The target is a HicB family protein, from a group best known as the antitoxins of bacterial HicAB toxin–antitoxin pairs, and the sequence used here may be a single domain of it. Its binding site spans helices, strands and the loops between them, and mixes aromatic and aliphatic side chains with charged ones, many of them glutamates.

The target sequence is: MKYKYIVYVDDNFHFQDETERYRVGEFDSCDEALTVCKEIVDEYFERLEKGKSSFKELWDGYMLYGEDPFISTSDPECKFSAWDYAKERCMEFANQERPAD

The starting design, a helical minibinder of 93 residues, is: NILEIYRLVRRARMDIIMSKDPKKEAEKQAEIMEKKFDELEKLLEKLAKTDEEAKEELKQLRLQRRRFRQFIQMVKFNKEFRERLKKFREALQ

The predicted pose of the binder on its target:
């Protein structure tokens, strides 16, 4: 194997004093690790209905109740931002507030 | 496997967060998840005697179990937290 890809999660629950992240697993490729990270973020959205909430409501909820996965690796080409991914998902679920033109 | 437990924990938390009665839902989900934690923990304890990967998985399972119990306690005994859940649910449903 050329590189290791370990997925960890920092939780977003601000009411907890727990600082310990949890280890999801070790993967053989960036693509496997990316898939796992995206699945973790996507689970926040599974019960949400598209078009019902504003972006701000969705994002604030993710920041309170979502999980923040990341990939620990020495592969410089393997990058993932849970916040960027979650923002894109929030935009997909947000109601249409910009018809104005 | 441990990946499935992570998924079940995340689903249980969201079911509680989105529930009209989070305290009652927390009691239900705690009962369900404790059985699943017990089953996997017993299996991993046996495997961890000779398997380094199982030792790591057991450590992570126990961490998840502790965190889940902390979440359940927050829902059951913290009124301010339950009020925040109500506002969140009303905003998104």
């Amino acid at each position: 194997m050329k590189y290791k890809y370990i997925v960890y999660v920092d939780d977003n629950f601000h009411f907890q004093d727990e600082t310990e992240r949890y280890r999801v697993g070790e993967f053989d490729s960036c693509d496997e690790a990316l898939t796992v990270c995206k699945e973790i973020v996507d689970e926040y959205f599974e019960r949400l209905e598209k078009g019902k909430s504003s972006f701000k409501e969705l994002w604030d909820g993710y920041m309170l109740y979502g999980e923040d996965p990341f990939i620990s690796t020495s592969d410089p080409e393997c990058k993932f931002s849970a916040w960027d991914y979650a923002k894109e998902r929030c935009m997909e679920f947000a109601n249409q507030e910009r018809p104005a033109d | 496997n441990i990946l499935e437990i992570y998924r079940l924990v995340r689903r249980a938390r969201m079911d509680i967060i989105m529930s009209k009665d989070p305290k009652k839902e927390a009691e239900k989900q705690a009962e369900i998840m404790e059985k699943k934690f017990d089953e996997l923990e017993k299996l991993l304890e046996k495997l961890a005697k000779t398997d380094e990967e199982a030792k790591e998985e057991l450590k992570q399972l126990r961490l998840q179990r502790r965190r889940f119990r902390q979440f359940i306690q927050m829902v059951k005994f913290n009124k301010e937290f339950r009020e925040r859940l109500k506002k969140f649910r009303e905003a998104l449903q």

All structures and outcomes here come from computation and interface scoring, with no experiment behind them. Each trial alters the best design so far and is compared with it, and every change is made in the binder.

What does Y6Q, in the first helix, do to the starting design? It is predicted to be helpful. The tyrosine lies against the target's Y22 and V24 and hydrogen bonds to the backbone of target R23. Glutamine gives up V24 but keeps the rest, while binder M14 gains contact with target R47. A slimmer polar side chain may reach the strand's backbone more comfortably than a ring does. Y6Q is carried forward.

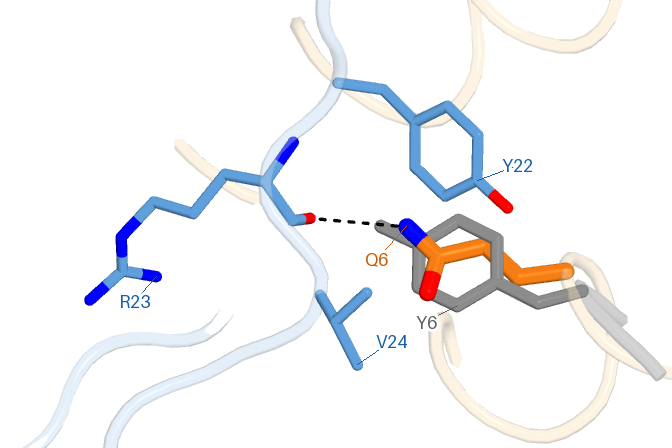
Y6Q beside target Y22, R23 and V24, with the old side chain in gray, the new one in orange and the target's residues in blue. Dashes in these pictures mark polar contacts in a single prediction; the text counts only contacts that most of the models share.

How does Q64V, in the third helix, fare? It comes out behind in the prediction and is dropped. Glutamine and valine both rest on the target's Y22, so the contacts do not explain the difference. One possibility is that valine, which branches close to the backbone, suits the helix less well.

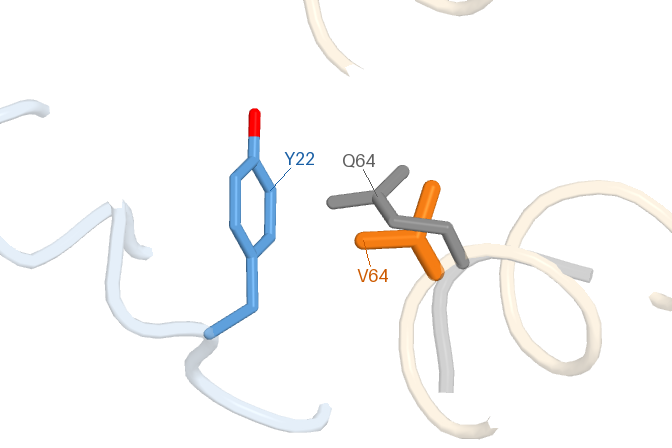
Q64V with target Y22.

What happens with Q60D/R67N, both in the third helix? The pair is inferior by the score and is not kept. Binder Q60 lies along target R23 and hydrogen bonds to its backbone, whereas aspartate hardly reaches it. Binder R67 forms salt bridges with target D11 and E67 and leans on Y22; asparagine instead touches target T19 and bonds to the backbone of E20. Binder R10 also loses its hydrogen bond to target Y22. Removing a positive charge from between acidic residues is a plausible cost, but the two changes cannot be judged separately.

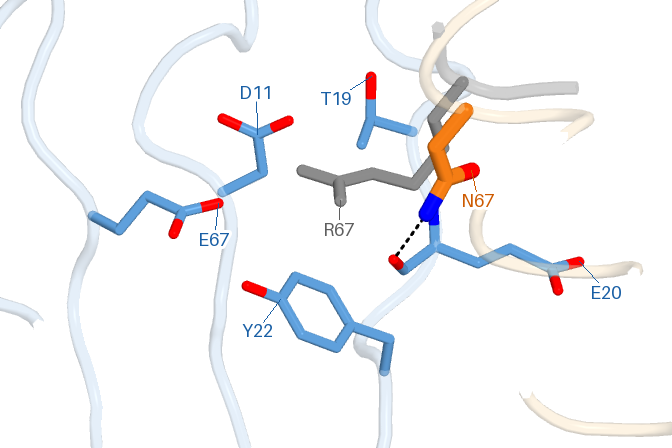
R67N among target D11, T19, E20, Y22 and E67.

How does Q60K/F71P, in the same helix, compare? It is predicted to be harmless but no better, so it is left out. Lysine trades the glutamine's contacts for a positive charge near target R23. Binder F71 only grazes target F15, and proline settles against target F13. Elsewhere, binder R10 shifts its salt bridge from target E43 to E67, binder R11 takes up E43, binder R13 loses its bridge to E67, and binder Q64 leaves target Y22. Gains and losses may cancel, even though proline usually strains a helix.

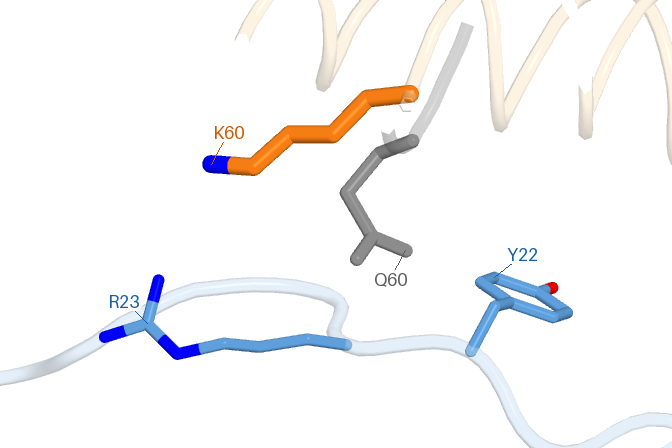
Q60K next to target Y22 and R23.

What about Q60W on its own? This change is predicted to be very harmful and is discarded. In place of the glutamine's contacts with target R23, there is no reliable model of the complex at all. Since a design with flexible lysine here holds its ground, the rigid bulk of tryptophan seems a likelier cause than the missing hydrogen bond.

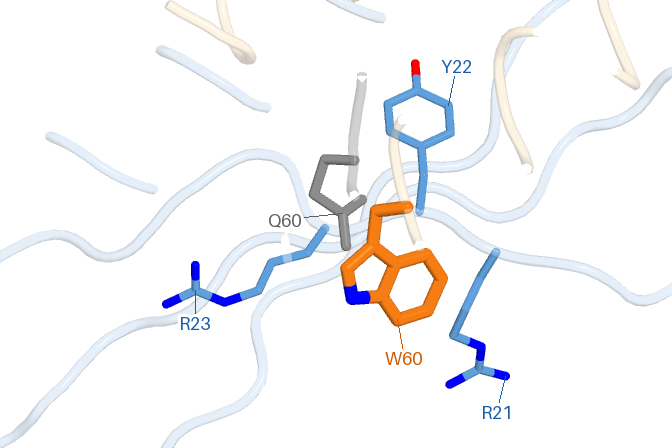
Q60W near target R21, Y22 and R23.

What is the effect of M14H, in the first helix? The design falls far behind in the prediction, and methionine stays. Binder M14 nestles against the target's Y44 and R47, but with histidine the binder cannot be placed on the target with confidence. A pliable, nonpolar chain probably fits this helical surface in a way that a short, polar ring cannot.

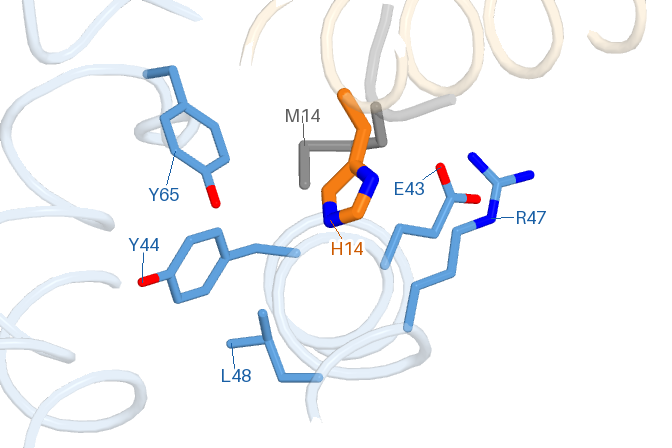
M14H with target E43, Y44, R47, L48 and Y65.

Where does A91I, in the fourth helix, leave the design? It is level by the score, and alanine is retained. Both residues touch the target's E57 and hydrogen bond to its S53 through their own backbone. That bond needs no particular side chain, and isoleucine finds no new partner, which may be why its extra bulk makes little difference.

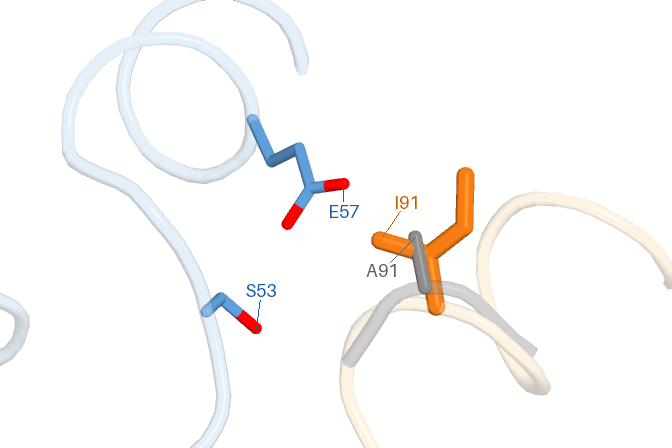
A91I beside target S53 and E57.

How does F88R, also in the fourth helix, turn out? It is predicted to be harmful and is set aside. The phenylalanine sits against the target's Y44, G61 and Y65, where glycine's lack of a side chain leaves room for a ring. Arginine keeps only Y65. Binder R11 is no longer close to the like-charged target R47, but any relief from that appears too small to repay the lost nonpolar packing.

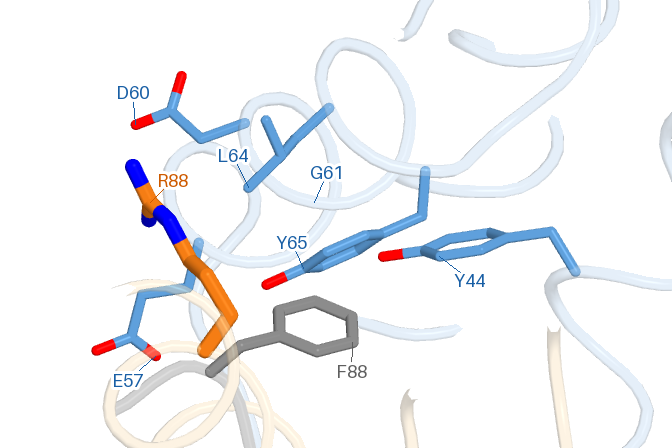
F88R among target Y44, E57, D60, G61, L64 and Y65.

What follows from R13A, in the first helix? The result is far inferior by the score, so arginine remains. Binder R13 lies on target F13 and forms a salt bridge with target E67. Alanine is too short for either role, and the variant yields no trustworthy binding arrangement. That salt bridge also disappears in the Q60K/F71P trial without a net penalty, so the arginine's length and packing may matter as well as its charge.

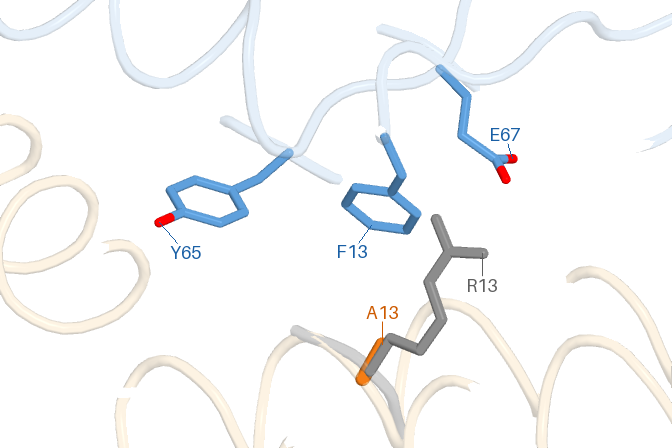
R13A, laid onto the earlier design's pose, with target F13, Y65 and E67.

How does L3R/L63I, in the first and third helices, perform? It comes out far ahead in the prediction, and both changes join Y6Q in the best design so far. Binder L3 touches target V24, and the longer arginine reaches F27 as well. At position 63, isoleucine meets target E20 and Y22 just as leucine does, while binder R67 adds a contact with target T19. Wider coverage of the target's strands and a snugger fit beside Y22 could each contribute; neither change is tested alone.

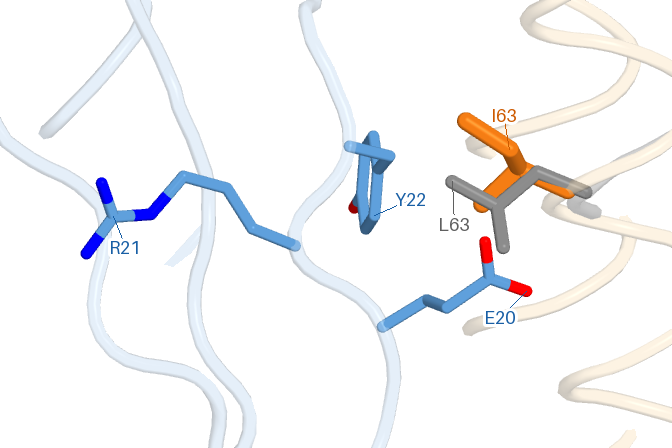
L63I against target E20, R21 and Y22.

What does R10N/F88Y, in the first and fourth helices, bring? This pair is predicted to be strongly harmful and is rejected. Binder R10 stretches over target I40, E43 and E67, with a salt bridge to E43 and a hydrogen bond to Y22; asparagine offers only hydrogen bonds to the two glutamates. Tyrosine at 88 still covers target G61 and Y65, but hydrogen bonds to Y44 instead of packing against it.

The neighbors rearrange too. Binder R3 leaves target F27 for salt bridges with E39 and E43, binder Q6 swaps the backbone of target R23 for E67, and binder R13 loses its bridge to E67. The new polar bonds apparently fail to replace what is lost, though the blame cannot be assigned to one change.

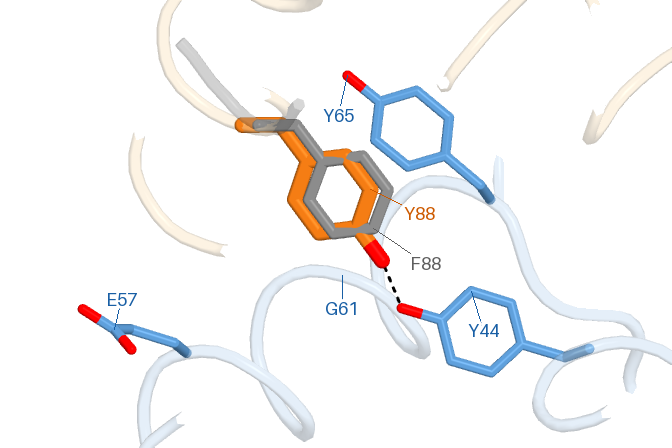
F88Y with target Y44, E57, G61 and Y65.

What comes of N78V, in a binder loop? The prediction is essentially unchanged, and the change is not adopted. Asparagine just brushes the target's F15, while valine makes fuller contact with it. Meanwhile binder R13 loses its salt bridge to target E67 and binder R67 slips off target T19, which may offset the added nonpolar contact.

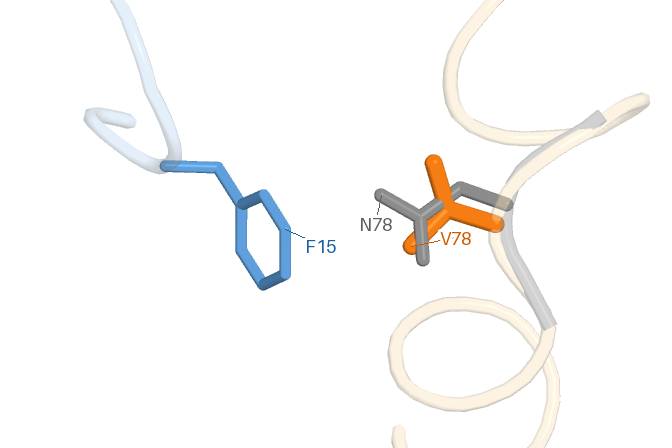
N78V beside target F15.

And E80L, in the fourth helix? It is predicted to be harmless, with no gain to justify keeping it. Neither glutamate nor leucine makes lasting contact with the target, so the interface probably has little use for a more hydrophobic side chain here.

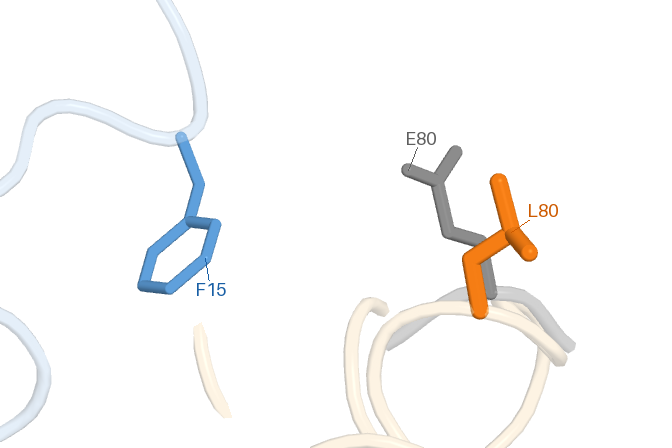
E80L and target F15.

How does M14H fare now that the design carries L3R/L63I? It is far inferior by the score, as before, and is dropped. The methionine's packing against target Y44 and R47 again gives way to a complex that cannot be modelled with confidence. The same result in both backgrounds suggests a local need that gains elsewhere do not cover.

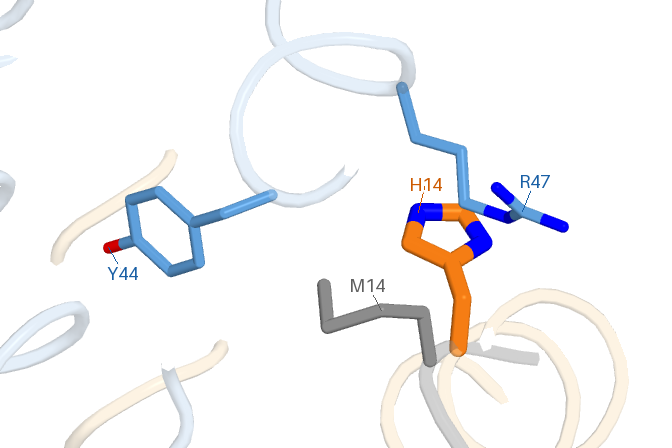
M14H, laid onto the earlier design's pose, with target Y44 and R47.

What is the outcome of D15S/F81V, in the first and fourth helices? The variant comes out behind in the prediction, and the original residues stay. Binder D15 forms a salt bridge with target R47, which serine reduces to a hydrogen bond. Binder F81 touches the target's F13, F15 and Y65, and the smaller valine no longer reaches Y65. The lost charge pairing, the thinner aromatic packing or both could be responsible.

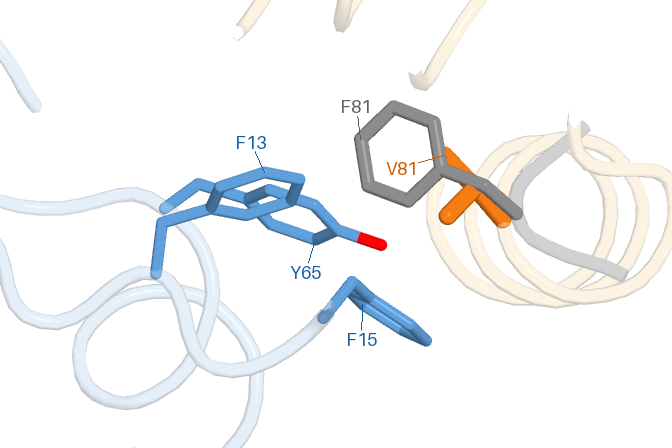
F81V among target F13, F15 and Y65.

What does I63K, in the third helix, do? It is predicted to be very harmful, so isoleucine is kept. Isoleucine fits against the target's E20 and Y22. Lysine holds on to Y22 and hydrogen bonds to the backbone of target R21, but leaves E20 despite their opposite charges, and binder R67 loses target T19. The position seems to call for a compact nonpolar side chain, as both leucine and isoleucine provide.

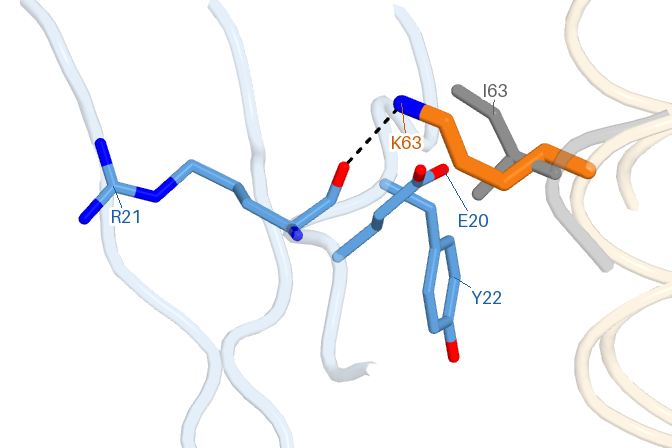
I63K near target E20, R21 and Y22.

How does L92V, in the fourth helix, compare? It is superior by the score and is carried forward. In the best design so far, the leucine only skims the target's L48, K52, S53 and L58, whereas valine settles onto L48. The shorter side chain may seat more cleanly at this edge of the site, with a steady contact worth more than glancing ones.

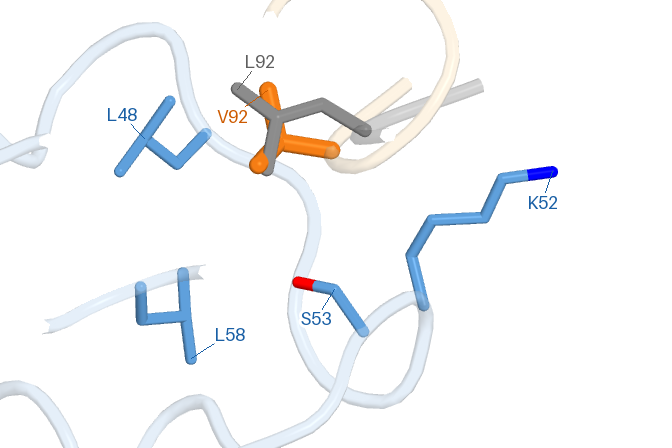
L92V with target L48, K52, S53 and L58.

What does Q64V do in a design that now includes L92V? It is again predicted to be harmful and is not kept. Either residue contacts target Y22, and with valine present binder R67 even gains packing on target D11 and a hydrogen bond to the backbone of target V9. The contacts therefore leave the loss unexplained, although a poorer fit of valine to the helix would be consistent with both trials.

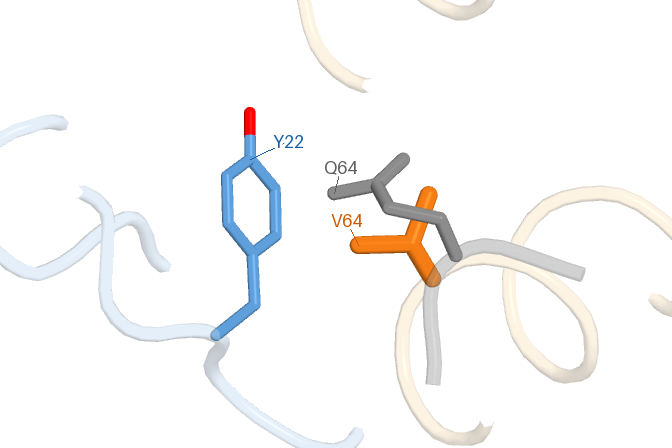
Q64V beside target Y22.

The best design overall carries L3R/Y6Q/L63I/L92V. It comes out far ahead of the starting design in the prediction, and its interface is modelled with confidence.

Its sequence is: NIREIQRLVRRARMDIIMSKDPKKEAEKQAEIMEKKFDELEKLLEKLAKTDEEAKEELKQLRIQRRRFRQFIQMVKFNKEFRERLKKFREAVQ

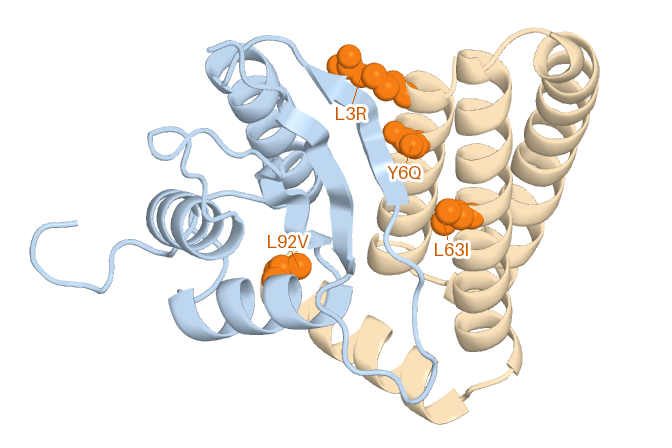
The whole final complex, with the target in pale blue, the binder in pale orange and the side chains that differ from the start as orange spheres.

What, then, does this target want from a binder? Along the target's strands, around Y22, R23, V24 and F27, the predictions favor glutamine at binder positions 6, 60 and 64, together with the pairing of a long arginine at 3 and a compact, nonpolar isoleucine at 63. Toward the acidic target residues D11, E43 and E67, they favor arginines at binder positions 10, 13 and 67, which can pack as well as pair charges. Of those three, only R13 is tested alone.

On the target's helical face, around Y44, L48, G61 and Y65, the predictions favor nonpolar side chains of fitting size: methionine at binder position 14, phenylalanine at 88 and valine at 92. Binder F81 in the aromatic cluster and binder D15 opposite target R47 also appear worth keeping, on the evidence of a joint trial. Binder positions 78, 80 and 91 tolerate a more hydrophobic side chain but gain nothing from it. The choices to avoid, as computed, are histidine at 14, a positive charge at 63 or 88, tryptophan at 60, valine at 64, and shortening the interface arginines.